# Side-chain swaps in a minibinder against a carrier domain

An exposed isoleucine, flanked by leucines and bordered by acidic side chains, marks this site on a carrier domain-containing protein from Streptomycetaceae. A 76-residue minibinder faces it with two helices and the loop between them.

Target sequence: MDTPTLEGEIREFVLATVIDEMSLLTSRDGITDESPVTVEGLELDSLSLIELTLRLESRFGVEIPDADIEPLASLNLGQLVAEVARRGAKA

Starting binder: SIPIADMTEAELAERADRFTRLYREFKRRGRPGDLVLSLFGSFVREVLREGSPRQRELARRYAREFEAFVAREAAQ

Here is the predicted structure of the unmutated complex.
């Protein structure tokens, strides 16, 4: 019940990065797994999405090739988290 | 996100500086910087298309500065 899941850790890292490191959002209020990664959701643009992927690679040991980054822009938060987990993220 | 036309000069400068930092990080990791170069070019083109005359002048300056920076990194 209180044990963090891998996807839960990825989600928390993404939100903390977007709020605390990138200042794209002021809070997580209203953000759900259905929130778009870009406009009307996490507000990532092309540059910040690349920065986020580099941080995800470092934090969770995943590889996200450059060609795979732009398609991430079309996802929602839940899909992004699942994709990072699928690529072999490790807590 | 902020449309180009609504960005302040400070925000444009910060955006340009983020490309420099990102390019350096790619080089530090041994990754090619081509993606960063492409996105920087797209940023400059967007400012030239949609920006004010002052923003366009700044974008041209940032482009020259970024090219010089990339050349220095290539010489390392």
């Amino acid at each position: 019940m209180d044990t963090p899941t891998l996807e839960g850790e990825i989600r928390e890292f993404v939100l903390a990065t977007v709020i605390d490191e990138m200042s794209l959002l002021t809070s997580r209020d209203g953000i759900t797994d259905e929130s778009p990664v870009t406009v009307e959701g996490l507000e990532l643009d092309s540059l910040s999405l690349i920065e986020l992927t580099l941080r995800l690679e470092s934090r969770f040991g995943v590889e996200i090739p450059d060609a795979d980054i732009e398609p991430l822009a079309s996802l929602n938060l839940g899909q992004l988290v699942a994709e990072v987990a699928r690529r072999g993220a490790k807590a | 996100s902020i449309p180009i036309a609504d960005m302040t000069e400070a925000e444009l400068a910060e955006r340009a500086d983020r490309f420099t930092r990102l390019y350096r990080e790619f080089k530090r990791r041994g990754r090619p910087g081509d993606l960063v170069l492409s996105l920087f070019g797209s940023f400059v083109r967007e400012v030239l298309r949609e920006g004010s005359p002052r923003q366009r002048e700044l974008a041209r300056r940032y482009a020259r500065e970024f090219e010089a920076f990339v050349a220095r990194e290539a010489a390392q």

That isoleucine is the target's I50, contacted at the start by the binder's L22, F26, L35 and L39. Every swap is made in the binder and judged against the best design so far. All structures and binding effects here are computed estimates that await experimental confirmation.

## Design 1: R29W

Problem: Does R29W give a stronger binder, a weaker binder or no change?

Solution: A weaker binder is predicted. On binder helix 1, R29 rests against the target's L54, forms a salt bridge with E57 and hydrogen-bonds to S58. Tryptophan yields no reliable pose, perhaps because its uncharged ring cannot replace those polar links. The starting design stays.

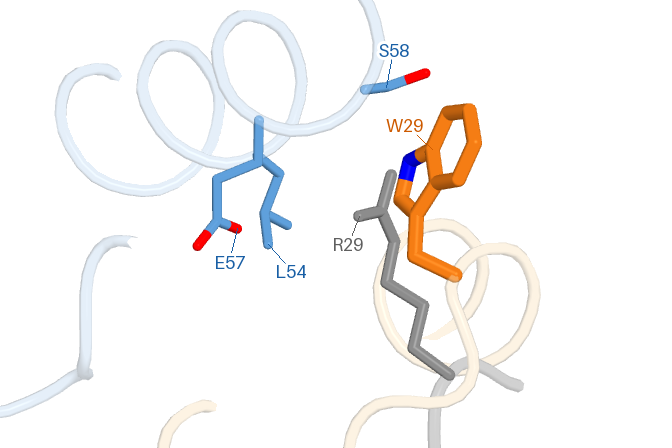
R29W beside target L54, E57 and S58, with the old side chain gray, the new one orange and target residues blue. The close-ups each come from a single predicted structure, whose polar contacts are dashed; the discussion ignores those that don't recur across predictions.

## Design 2: L35H

Problem: Does L35H improve recognition of the target?

Solution: No, predicted recognition is about the same. On binder helix 2, L35 touches the target's I50 and D66. Histidine keeps only I50, and the binder's L39 loses its own contact with that residue. These losses appear tolerable here, but the swap is not kept.

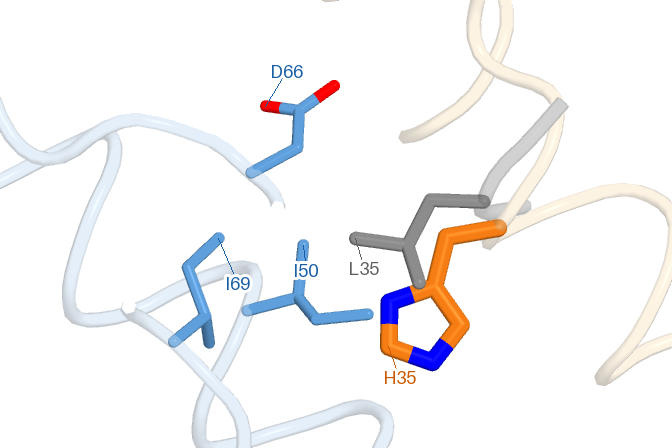
L35H beside target I50, D66 and I69.

## Design 3: F26Y

Problem: With F26Y, does the binder become less sticky toward the target?

Solution: No, it is predicted to become far stickier. On binder helix 1, F26 lies against the target's I50 and L54. Tyrosine preserves that packing and reaches the target's D66, donating a hydrogen bond. This probably explains the gain, even though the binder's L22 loses touch with target L47. F26Y is carried forward.

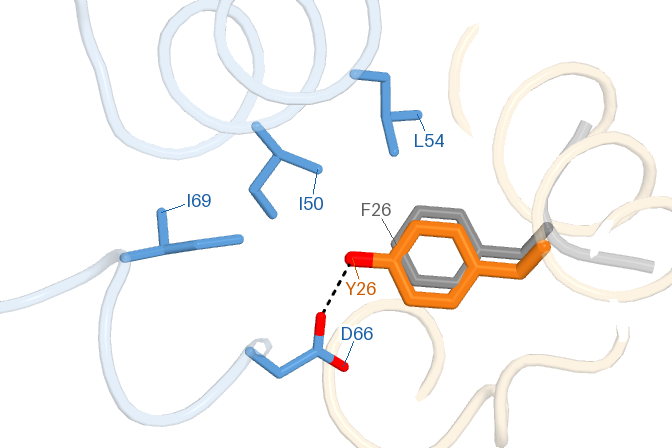
F26Y beside target I50, L54, D66 and I69.

## Design 4: R31N

Problem: Does R31N reduce the binder's affinity?

Solution: Yes, computed affinity falls sharply. From the binder's loop, R31 forms salt bridges with the target's E57 and D66 and hydrogen-bonds to the I64 backbone. Short, neutral asparagine manages only a hydrogen bond to D66. New packing of binder L22 against target L47 and E51 apparently cannot make up for the lost charge pairing.

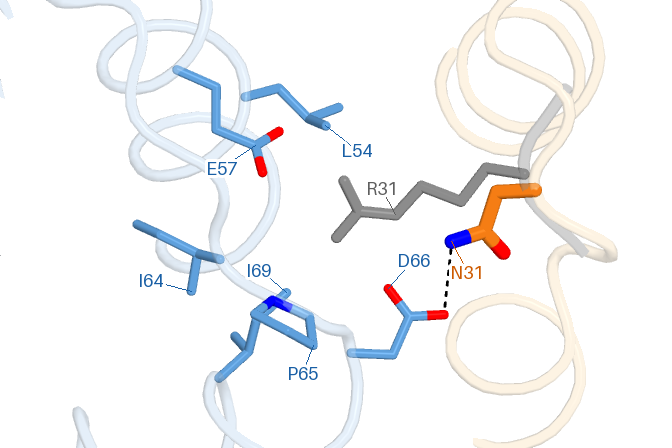
R31N beside target L54, E57, I64, P65, D66 and I69.

## Design 5: L35K

Problem: Is L35K worth synthesizing for tighter binding?

Solution: No, it is expected to bind far worse. Lysine still touches the target's I50 but leaves D66, and the binder's R31 loses its hydrogen bond to the target's I64 backbone. A charge may sit poorly beside hydrophobic I50, despite the acids nearby.

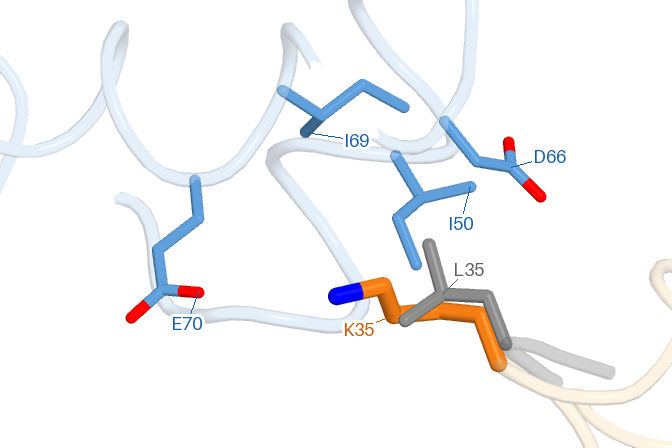
L35K beside target I50, D66, I69 and E70.

## Design 6: L39F

Problem: What is the verdict on L39F?

Solution: Strongly detrimental, by prediction. On binder helix 2, L39 meets the target's S46 and I50. Phenylalanine retains these partners and extends to target E70. The added contact does not explain the decline, though the rigid ring may crowd this edge of the interface.

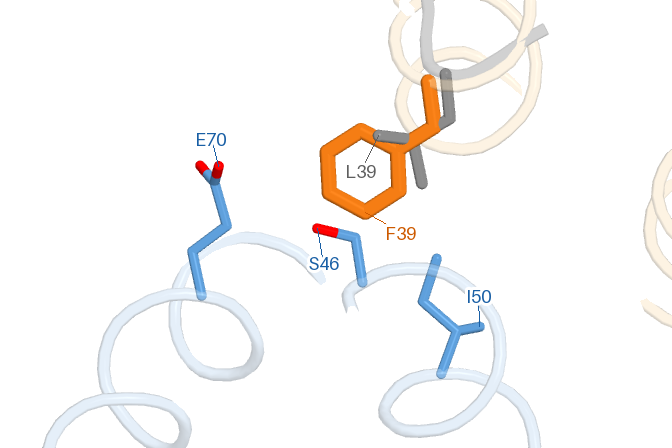
L39F beside target S46, I50 and E70.

## Design 7: L35H

Problem: With Y26 now in the binder, does L35H count as stronger, weaker or unchanged?

Solution: Predicted binding is much weaker. Histidine touches the target's I50 and D66 just as leucine does, while the binder's L39 loses target S46. These contacts hardly account for so large a drop. Since the same swap is neutral alongside F26, the tyrosine may leave this region less tolerant of a polar ring.

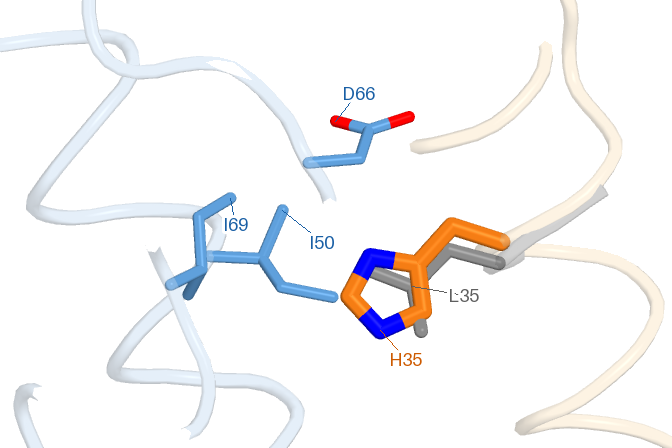
L35H beside target I50, D66 and I69.

## Design 8: R18N

Problem: Does R18N confer better recognition of the target?

Solution: No, modelled recognition worsens greatly. On binder helix 1, R18 lies along the target's L47 and pairs its charge with E51. Asparagine only grazes L47. New salt bridges, from binder R15 to target D45 and binder R21 to target E51, seem a poor substitute for this combination of packing and charge.

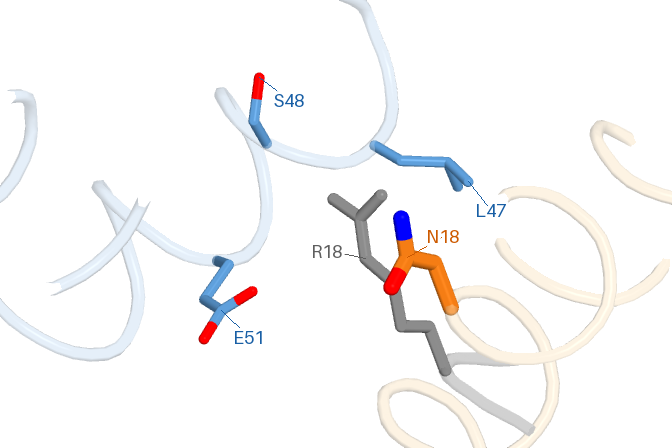
R18N beside target L47, S48 and E51.

## Design 9: R18F

Problem: Does R18F make the binder less sticky?

Solution: Yes, far less sticky in the prediction. Phenylalanine contacts the target's L47, S48 and E51 but cannot form arginine's salt bridge. Binder R15 gains target D45 and L47, and binder E25 gains target L54, without rescuing the design. Together with R18N, this suggests that position 18 needs its positive charge.

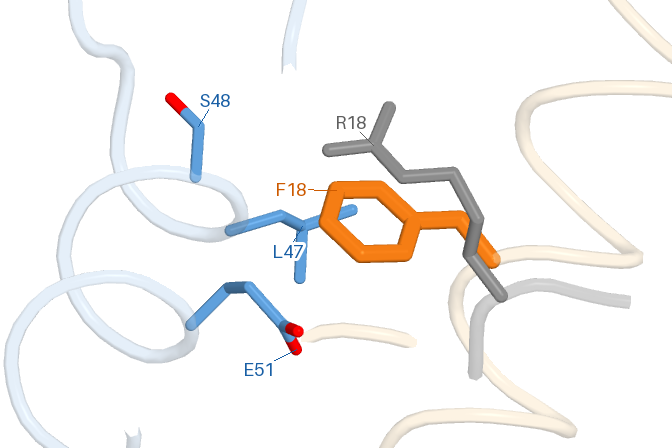
R18F beside target L47, S48 and E51.

## Design 10: Y26D

Problem: Does Y26D lower affinity for the target?

Solution: Yes, predicted affinity drops steeply. No dependable pose emerges, so the cause must be inferred. Aspartate removes the ring that covers the target's I50 and L54, and it would put a negative charge where tyrosine donates a hydrogen bond to target D66.

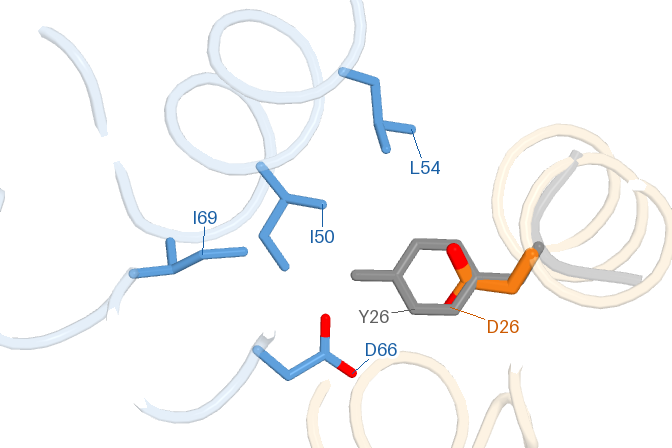
Y26D laid onto the earlier design's pose, beside target I50, L54, D66 and I69.

## Design 11: L35R

Problem: If tighter binding is the goal, is L35R worth making?

Solution: No, much poorer binding is predicted. Arginine keeps the target's I50 and trades leucine's contact with D66 for a salt bridge to E70. As with lysine, a long, charged side chain seems ill suited to this spot, even when it finds a partner.

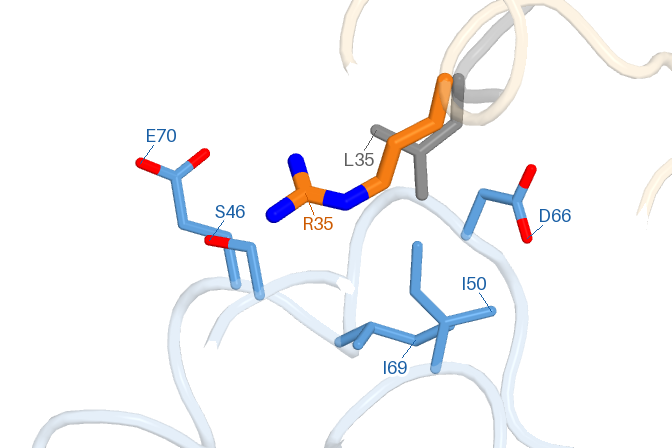
L35R beside target S46, I50, D66, I69 and E70.

## Design 12: R29V

Problem: What is the verdict on R29V?

Solution: Highly detrimental to computed binding. Arginine packs against the target's L54, hydrogen-bonds to its backbone and to S58, and pairs with E57. Valine makes no lasting target contact. Binder E25 and R31 pick up target L54, while binder L39 loses target S46. Taken with R29W, this points to a need for both reach and polar chemistry.

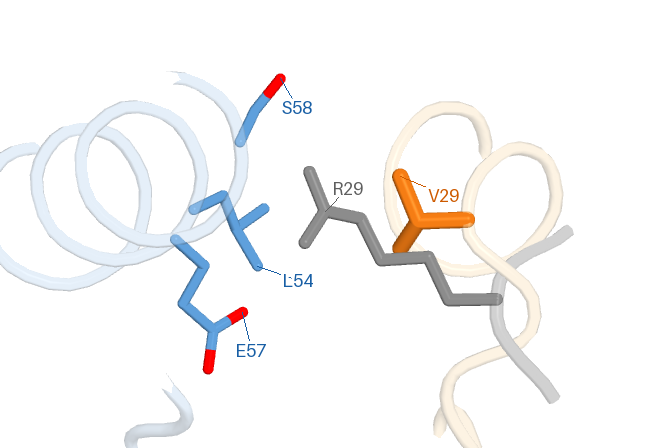
R29V beside target L54, E57 and S58.

## Design 13: Y26E

Problem: Which bin fits Y26E: stronger binder, weaker binder or no change?

Solution: A far weaker binder is predicted, and its placement on the target is uncertain. Glutamate reaches farther than aspartate, but it likewise lacks tyrosine's broad face for the target's I50 and L54 and probably repels D66.

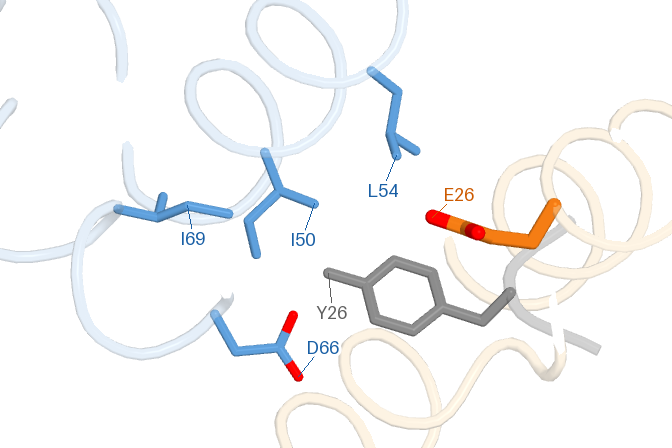
Y26E beside target I50, L54, D66 and I69.

## Design 14: L22W

Problem: Does L22W help the binder recognize the target?

Solution: No, predicted recognition is much worse. On binder helix 1, L22 sits against the target's I50. With tryptophan, no trustworthy arrangement of the complex is found. The bulky indole plausibly keeps the helix from seating, although no new contacts are available to confirm this.

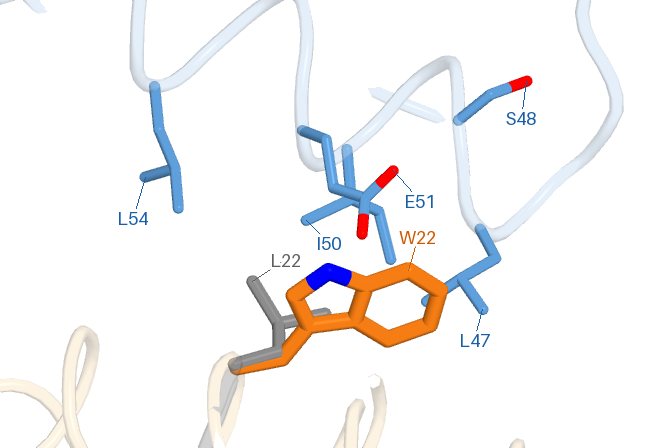
L22W laid onto the earlier design's pose, beside target L47, S48, I50, E51 and L54.

## Design 15: L39V

Problem: Is the binder less sticky with L39V?

Solution: No, it is modelled as stickier. Valine keeps leucine's contacts with the target's S46 and I50. Elsewhere, binder R15 now touches target L47, and binder L22 and E25 reach target L54. A smaller side chain may let helix 1 settle closer, which also fits the poor showing of phenylalanine here. L39V is carried forward.

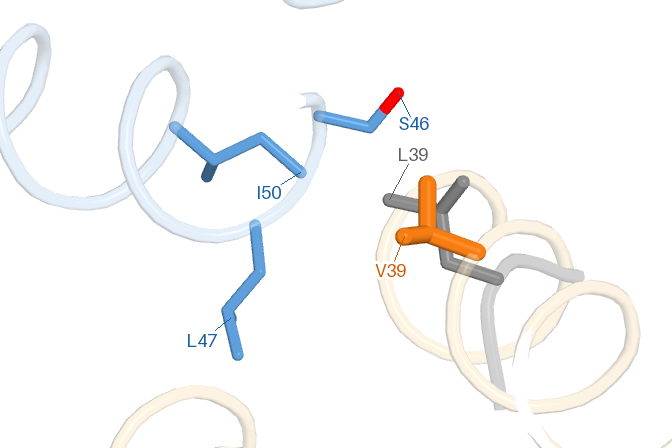
L39V beside target S46, L47 and I50.

## Design 16: Y26N

Problem: Does Y26N reduce affinity for the target?

Solution: Yes, a large reduction is predicted, with no convincing pose. Asparagine can donate a hydrogen bond but is probably too short to cover the target's I50 and L54 and reach D66. Because it is neutral, charge repulsion alone is unlikely to explain the losses at this position.

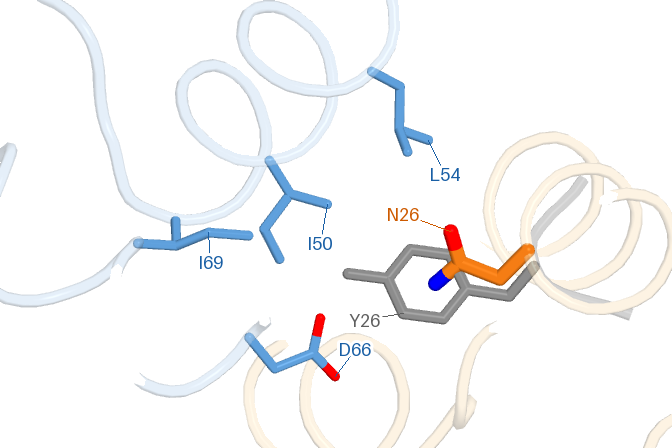
Y26N beside target I50, L54, D66 and I69.

## What this target wants

The best design overall is F26Y+L39V, which has a confidently modelled interface and is predicted to bind far better than the start.

Final binder: SIPIADMTEAELAERADRFTRLYREYKRRGRPGDLVLSVFGSFVREVLREGSPRQRELARRYAREFEAFVAREAAQ

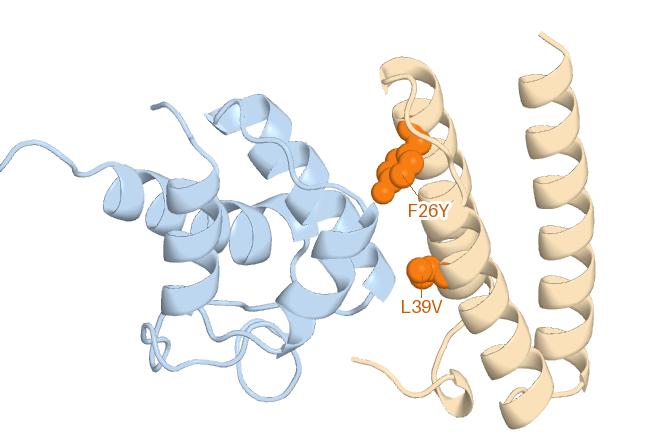
The final complex, with the target pale blue, the binder pale orange and the F26Y+L39V side chains as orange spheres.

The predictions favor close-fitting cover for the target's hydrophobic L47, I50 and L54. At binder position 26, they prefer tyrosine, which combines ring packing with a hydrogen bond to target D66. Around target I50, they favor modest aliphatic side chains on the binder: leucine at 22 and 35, and valine at 39.

Along the acidic border, they favor arginine at binder position 18 for target E51, at 29 for target E57 and S58, and at 31 for target E57 and D66. They disfavor replacing those arginines, removing the ring at 26, adding aromatic bulk at 22 or 39, and putting lysine, arginine or histidine at 35 once Y26 is present.